The starting design is a 92-residue minibinder set against a carboxypeptidase-like regulatory domain-containing protein from an unclassified Sphingobacterium.

Target: MITPITKTVGKGLLLFSLMSMSAPVALAQSQIKISGKVSSSTGEPLAGVTVQIKGVKNGTVTDGAGNYQILARDIDVLIFSLVGKEKAEVQVNKKDHINLVLQESSSLIDEVVVVGYGTQKKK

Starting design: SFSENYEFKRNKDGSLEVSEDADDVDVFTNGSHFKLIFDDGTEIIWNPDTKTLTFVLPKGTPEARKWVRKMADKLGELYDIEYVKIIILRNQ

In silico complex, binder last:
């Protein structure tokens, strides 16, 4: 039973209630919307760049204009990656706009093939 | 090896969802664009601006190329694909 609780637990229960009410608000207020543009070293926008929060399987991808938006906390580190480019890590640190240039990687691509898909479907 | 058991659907916000038992694939999406990254380094990338589905393959084996066709057909049920782009990585 909770006999010392009739005095101390009453105060302890109030403290637990305050702690439990603060948790959802803290999670909602810790994230900011970060937007930006990812470009190649020649200034071309890069589509398909993964923008990922380090250590978490959460992230987005850049669009055809190289733009992205992601919800992250100011303590998070963003990882930008694309085949053929060097990965980049950028600390959010309360910035809401992060533009980035990805450098070419020493990785090699052996073959690139582009084929029409709809030509086989005979609408 | 390349699994053929992935099921795809589009969420209400347009983002891609990959079925159960897909803990070997990471999904990145902004609602209209997506990138799948598989444990073996394979990638599938969708760009609706060019209607291009891109496959990045660590190796260009016949099995991988057959798998590309099967995945493109499954995703073609959800997306208006005009082009398939295949990038084969150098394994040196």
């Amino acid at each position: 039973m909770i006999t010392p609780i009739t005095k101390t637990v009453g105060k302890g229960l109030l403290l637990f209630s305050l702690m439990s009410m603060s948790a959802p608000v803290a999670l909602a207020q810790s994230q900011i919307k970060i937007s930006g543009k990812v470009s190649s070293s020649t200034g071309e926008p890069l589509a398909g760049v993964t923008v990922q929060i380090k250590g978490v399987k959460n992230g987005t991808v850049t669009d055809g204009a190289g733009n992205y938006q992601i919800l992250a906390r100011d303590i998070d580190v963003l990882i930008f990656s694309l085949v053929g480019k060097e990965k980049a890590e950028v600390q959010v640190n309360k910035k809401d706009h992060i533009n980035l240039v990805l450098q070419e990687s020493s990785s090699l691509i052996d073959e690139v093939v582009v084929v029409g898909y709809g030509t086989q479907k005979k609408k | 090896s390349f699994s053929e058991n992935y099921e795809f659907k589009r969420n209400k916000d347009g983002s891609l969802e990959v079925s159960e038992d897909a803990d070997d694939v990471d999904v990145f999406t902004n609602g209209s664009h997506f990138k799948l990254i598989f444990d073996d380094g394979t990638e599938i990338i969708w760009n609706p601006d060019t209607k291009t589905l891109t496959f990045v393959l660590p190796k260009g084996t016949p099995e991988a190329r057959k798998w590309v066709r099967k995945m493109a057909d499954k995703l073609g049920e959800l997306y208006d694909i005009e082009y398939v782009k295949i990038i084969i990585l150098r394994n040196q």

Binder strand 7 pairs backbone to backbone with target D110 to V115, and the flanking loops extend the pairing to target L108 and Y117. Binder strands 3 and 4 cover a second patch, within target G48 to G64, while helix 1 reaches target E111 and Y117. All structures and all gains or losses in binding are computational predictions, unconfirmed by measurement. Each mutant is made from, and compared with, the best design so far, called the incumbent.

D73->F, in helix 1, ranks about level with the starting design and is not kept. The aspartate hydrogen-bonds to target Y117, whereas the phenylalanine only grazes it, suggesting that this bond is dispensable.

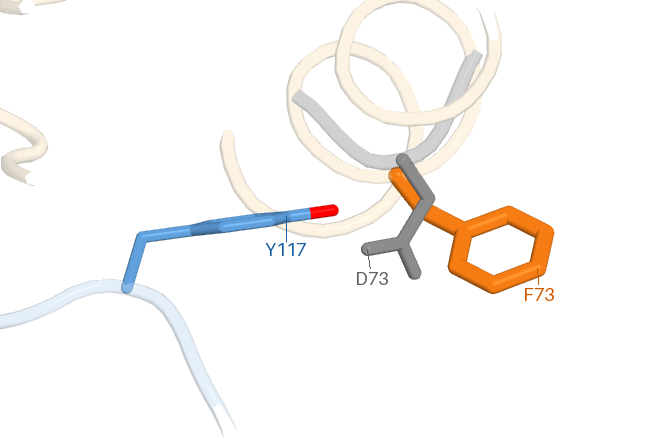
D73->F beside target Y117, with the old side chain gray, the new one orange and the target blue. Here and below, any dashes link polar atoms that lie close in one sampled model; the discussion ignores those that don't recur across predictions.

I86->L, in strand 7, leaves predicted binding essentially unchanged. Both isomers make the same backbone pairing with target V113, and moving the side-chain branch adds no contact.

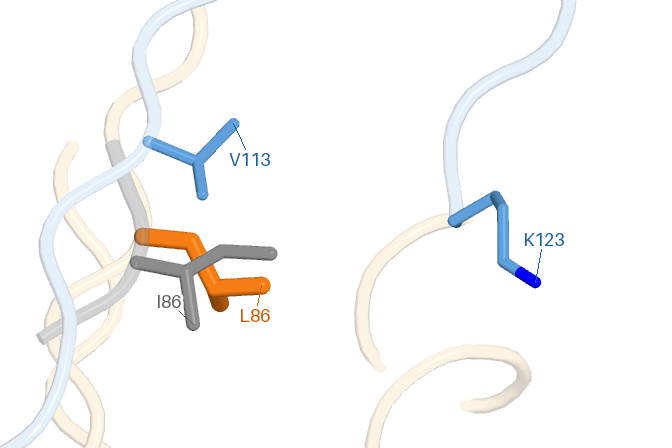
I86->L with target V113 and K123.

H33->F, in strand 4, is predicted to improve binding and becomes the incumbent. The phenylalanine still rests against target D63 but cannot hydrogen-bond to the target G64 backbone as histidine does, and binder D49 also loses its bond there. A less polar ring may be easier to bury, but the contacts alone do not explain the gain.

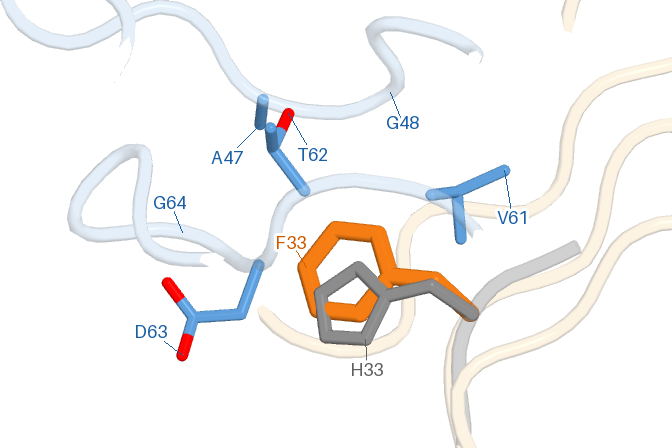
H33->F with target A47, G48 and V61 to G64.

I45->L, in strand 5, ranks better and is carried forward with F33. The isoleucine has no lasting target contact, while the leucine lies against target G48, and binder F33 now meets target V61. Glycine leaves its backbone exposed, and leucine's more distant branch probably covers it better.

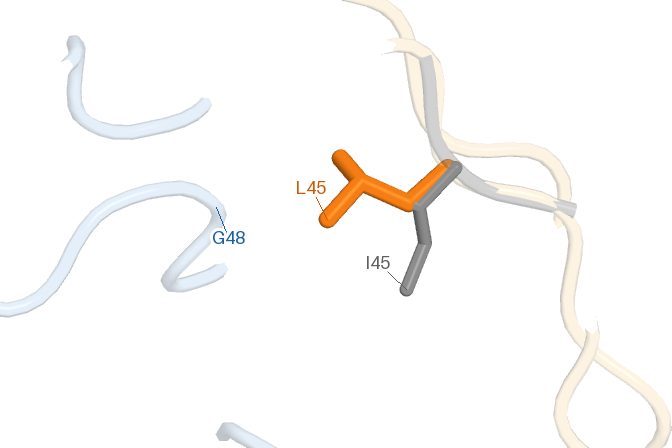
I45->L beside target G48.

K35->F + L89->I, in strands 4 and 7, is predicted to impair binding and is dropped. The lysine hydrogen-bonds to target T50 and the G48 backbone; phenylalanine, lacking a donor, merely leans on T50, although binder F33 gains contact with target A47. Either residue at 89 only brushes the target. The lost lysine bonds are the likelier cause, but neither substitution is tested alone.

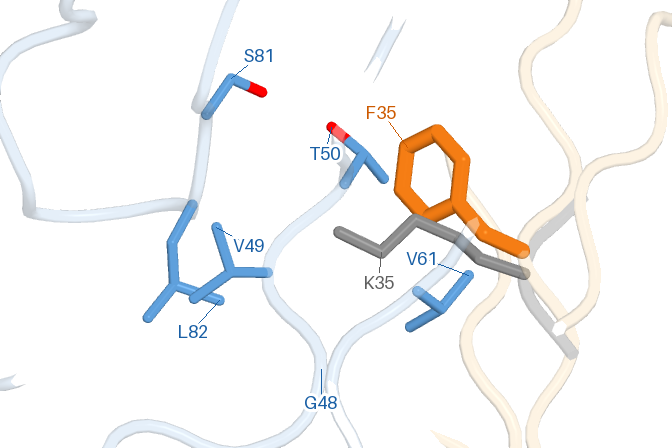
K35->F with target G48, V49, T50, V61, S81 and L82.

I81->A + E82->Q, in the loop before strand 7, ranks much like the incumbent. Alanine gives up most of the isoleucine's contact with target Y117, while glutamine preserves the backbone pairing with it. Binder D73 loses its bond to Y117 and binder Y83 gains contact with target G116, changes that may offset each other.

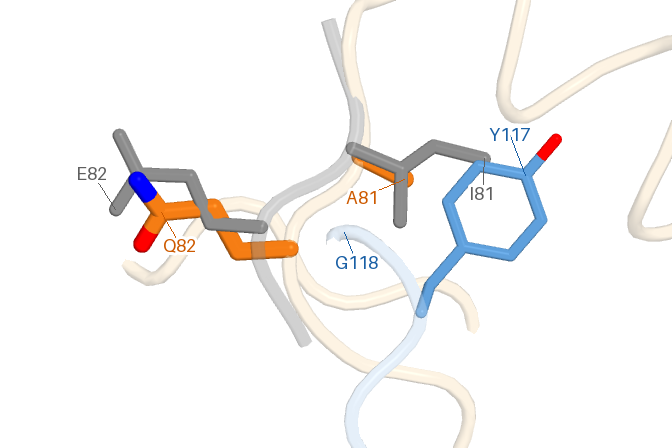
I81->A + E82->Q near target Y117 and G118.

D26->S, in strand 3, makes no clear difference to the ranking. Serine stays against target K57 and adds a hydrogen bond to its backbone, while binder V27 and T29 pair with target G59. Binder K35 loses its bond to target T50, however, and F33 leaves target V61, so contacts appear to be traded across this patch.

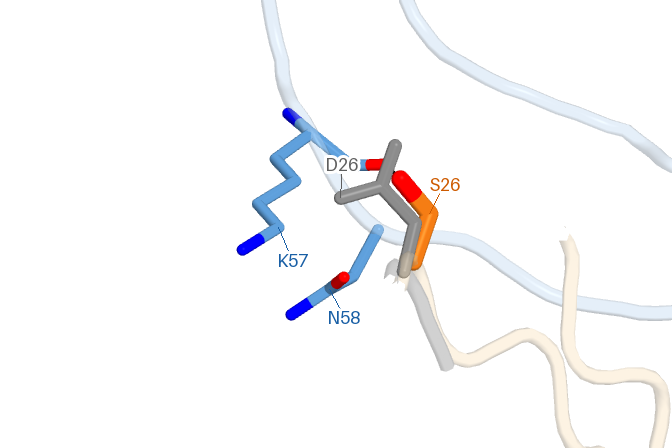
D26->S with target K57 and N58.

E82->K + V84->L, at the entrance to strand 7, is predicted to be neutral. The backbone bonds to target Y117 and V115 survive both the charge reversal and the larger side chain. Leucine touches Y117 as valine does, though binder Y83 slips off target V114.

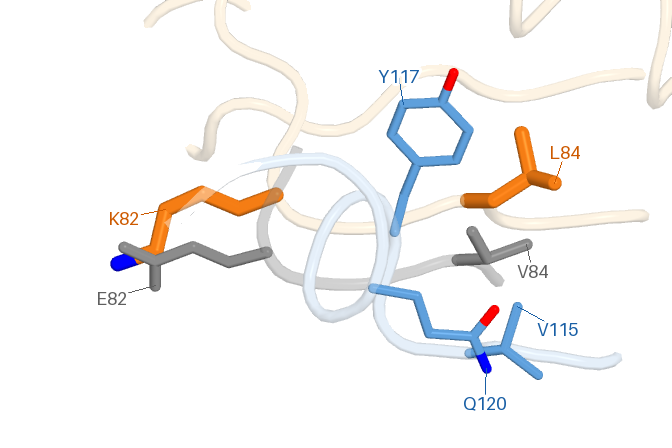
E82->K + V84->L with target V115, Y117 and Q120.

F33->Y + I81->L, in strand 4 and the loop before strand 7, ranks alongside the incumbent. Tyrosine keeps the ring's contacts with target V61 and D63, reaches A47 and hydrogen-bonds to the G64 backbone. Leucine takes over the contact with target Y117. The added hydrogen bond brings no evident benefit in this pair.

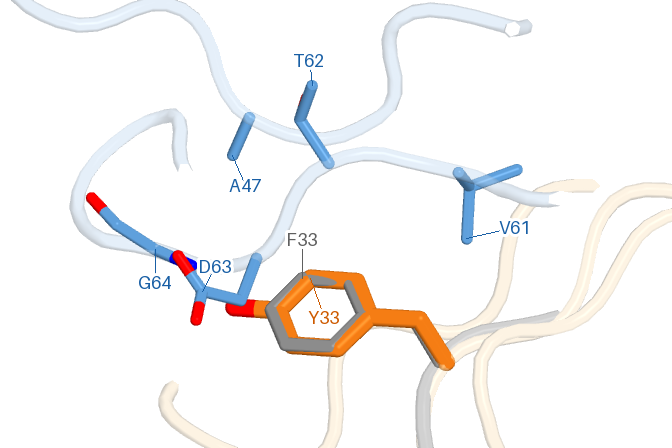
F33->Y with target A47 and V61 to G64.

F33->N + I81->V, at the same positions, leaves the ranking about where it is. Asparagine retains target D63 but loses V61, and valine still meets target Y117. Binder K35 now touches V61 and binder N30 bonds to the target N67 backbone, which may compensate. In this combination, position 33 does without an aromatic ring.

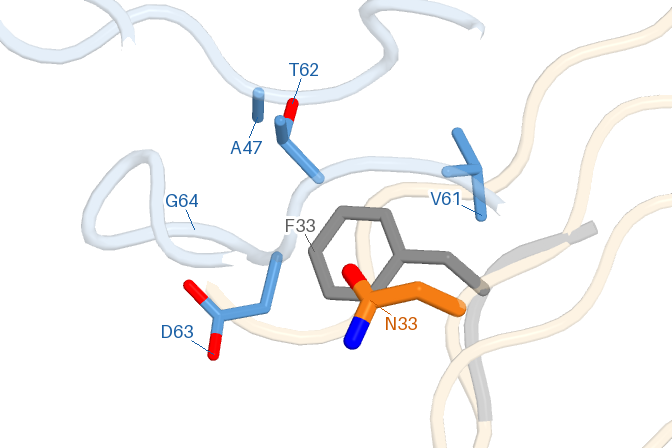
F33->N with target A47 and V61 to G64.

I88->R + R90->L, in strand 7 and the following loop, has little predicted effect on binding. Both positions keep their backbone pairing. R88 forms a salt bridge with target E111, while binder R65 loses its own, and L90 cannot maintain the bridge to target D110. Charge pairing is rearranged without apparent profit.

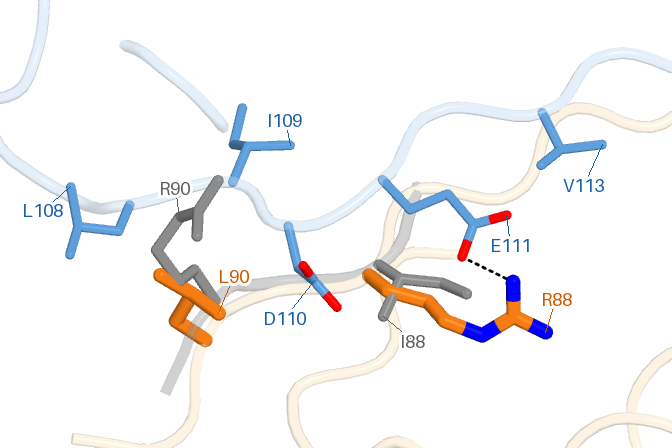
I88->R + R90->L with target L108 to E111 and V113.

With V68->A, in helix 1, the ranking hardly moves. Neither side chain holds a steady target contact, so the smaller residue leaves no obvious gap at the interface.

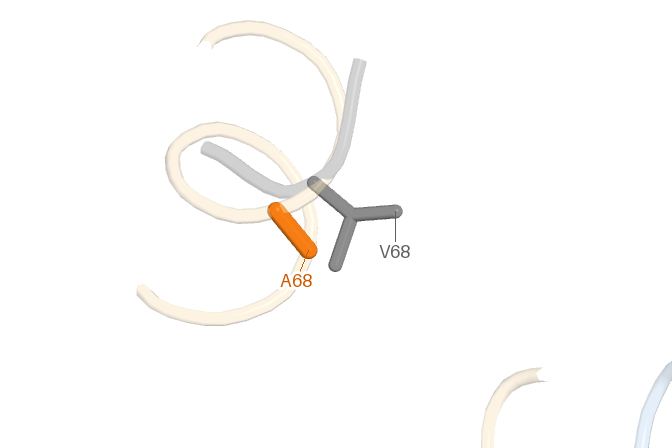
V68->A, with no target residue close enough to be drawn.

R90->Q, in the loop after strand 7, ranks about the same. Glutamine keeps the backbone bonds and packing with target L108 but loses the arginine's contact and salt bridge with target D110. That bridge therefore seems to contribute little.

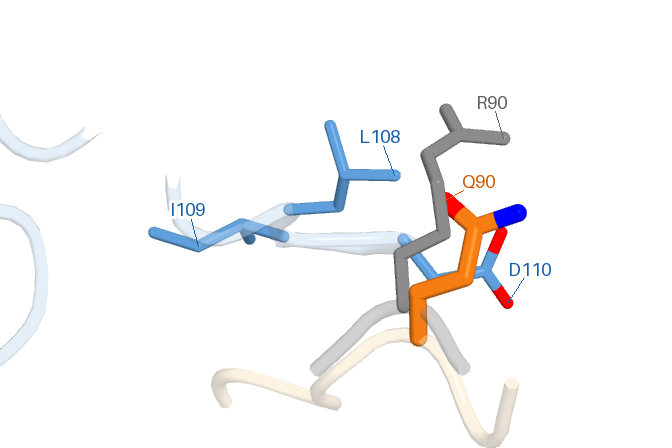
R90->Q with target L108, I109 and D110.

F33->H, which restores the original strand 4 residue, ranks worse and is discarded. Histidine keeps target D63 but leaves V61, and both it and binder D49 regain their hydrogen bonds to the target G64 backbone. Polarity and the loss of V61 are incomplete explanations, since the asparagine mutant shares both and holds its rank.

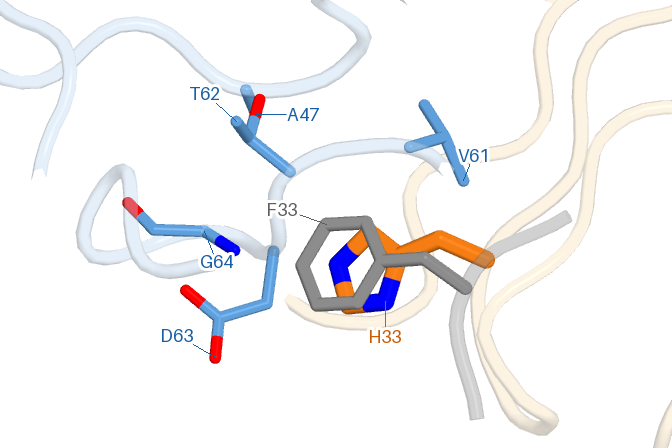
F33->H with target A47 and V61 to G64.

F33->H + E77->K, in strand 4 and helix 1, is predicted to impair binding. Histidine again exchanges contact with target V61 for a bond to G64, and neither residue at 77 engages the target steadily. Because F33->H ranks worse alone, it probably accounts for this result.

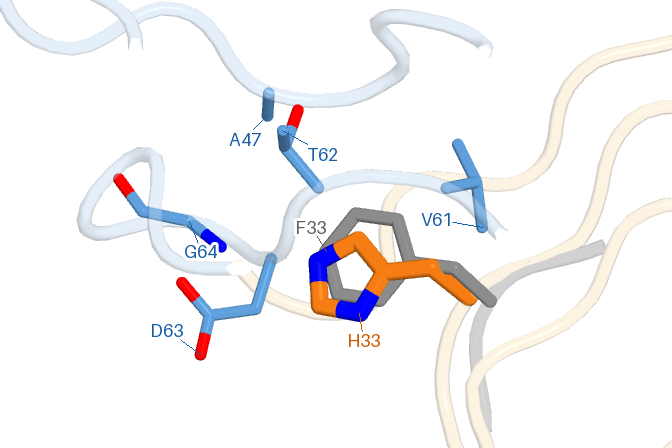
F33->H in the double mutant, with target A47 and V61 to G64.

R65->Y, in helix 1, produces no appreciable change in predicted binding. The salt bridge to target E111 disappears, and tyrosine finds no lasting contact in its place. Like the bridge to target D110, this one appears optional.

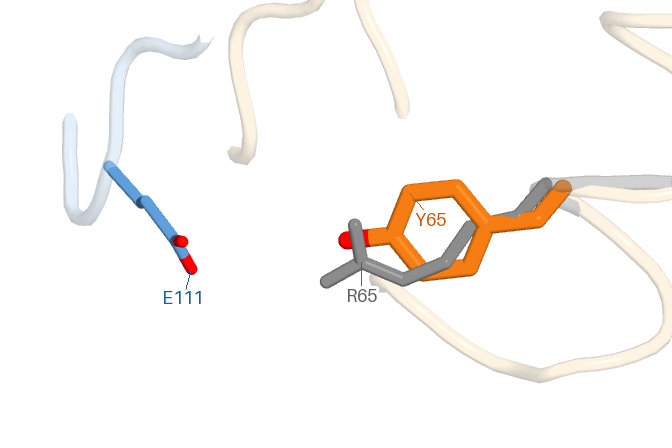
R65->Y beside target E111.

T29->L + I86->M, in strands 3 and 7, is predicted to improve binding and replaces the incumbent. Leucine keeps the threonine's backbone hydrogen bond to target T60. Methionine keeps the pairing with target V113 and also packs against it, a reach that neither isoleucine nor leucine shows and that plausibly reflects its long, flexible side chain. Binder F28 gains target T60, N30 bonds to the target N67 backbone, and F33 shifts from target V61 to G64. The gain cannot be assigned to either substitution alone.

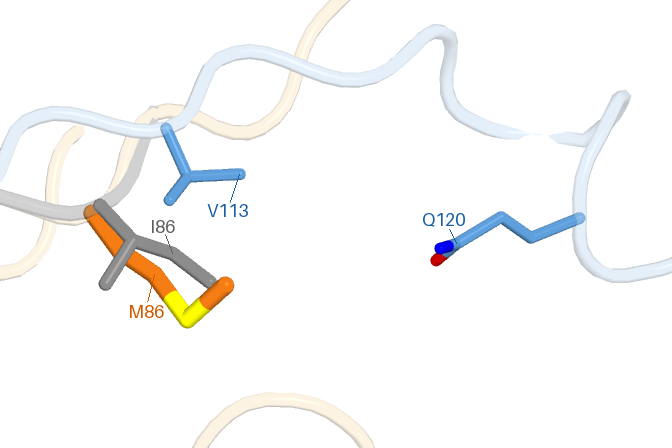
I86->M with target V113 and Q120.

The best design overall carries T29->L + H33->F + I45->L + I86->M. It ranks far better than the starting design, and its interface is predicted with confidence.

Final design: SFSENYEFKRNKDGSLEVSEDADDVDVFLNGSFFKLIFDDGTEILWNPDTKTLTFVLPKGTPEARKWVRKMADKLGELYDIEYVKMIILRNQ

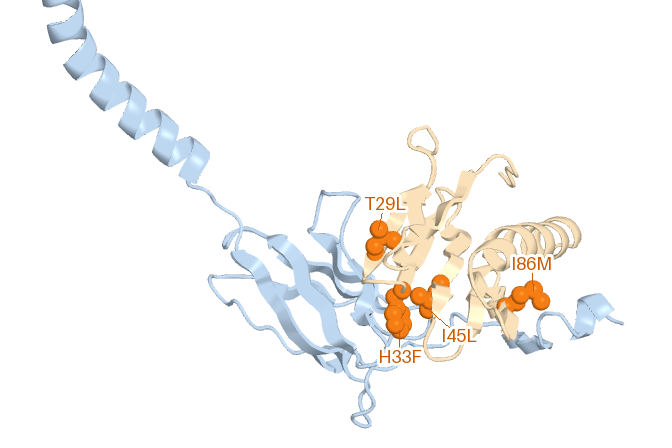
The final complex, with the target pale blue, the binder pale orange and the side chains that differ from the start as orange spheres.

For this target, the predictions favor a binder that pairs with the backbone from L108 to Y117, here through binder positions 82, 84, 86, 88 and 90. The pairing tolerates varied side chains, while binder Y83, K85 and I87 supply packing against the target's hydrophobic I109, V112 and V114. Methionine at 86 and leucine at 29 are favored as a pair.

On the second patch, the predictions favor leucine at binder position 45 over target G48 and phenylalanine at 33 against target D63, with tyrosine and asparagine tolerated at 33 in double mutants. Binder F28 and N30 anchor strand 3 through ring packing and hydrogen bonds, respectively, though neither is varied. A hydrogen-bond donor such as lysine is probably needed at 35, facing target G48 and T50.

The choices to avoid are histidine at 33 and, less certainly, phenylalanine at 35 or its accompanying isoleucine at 89. Salt bridges to target D110 and E111, and the side-chain hydrogen bond to target Y117, can each be given up with little predicted cost.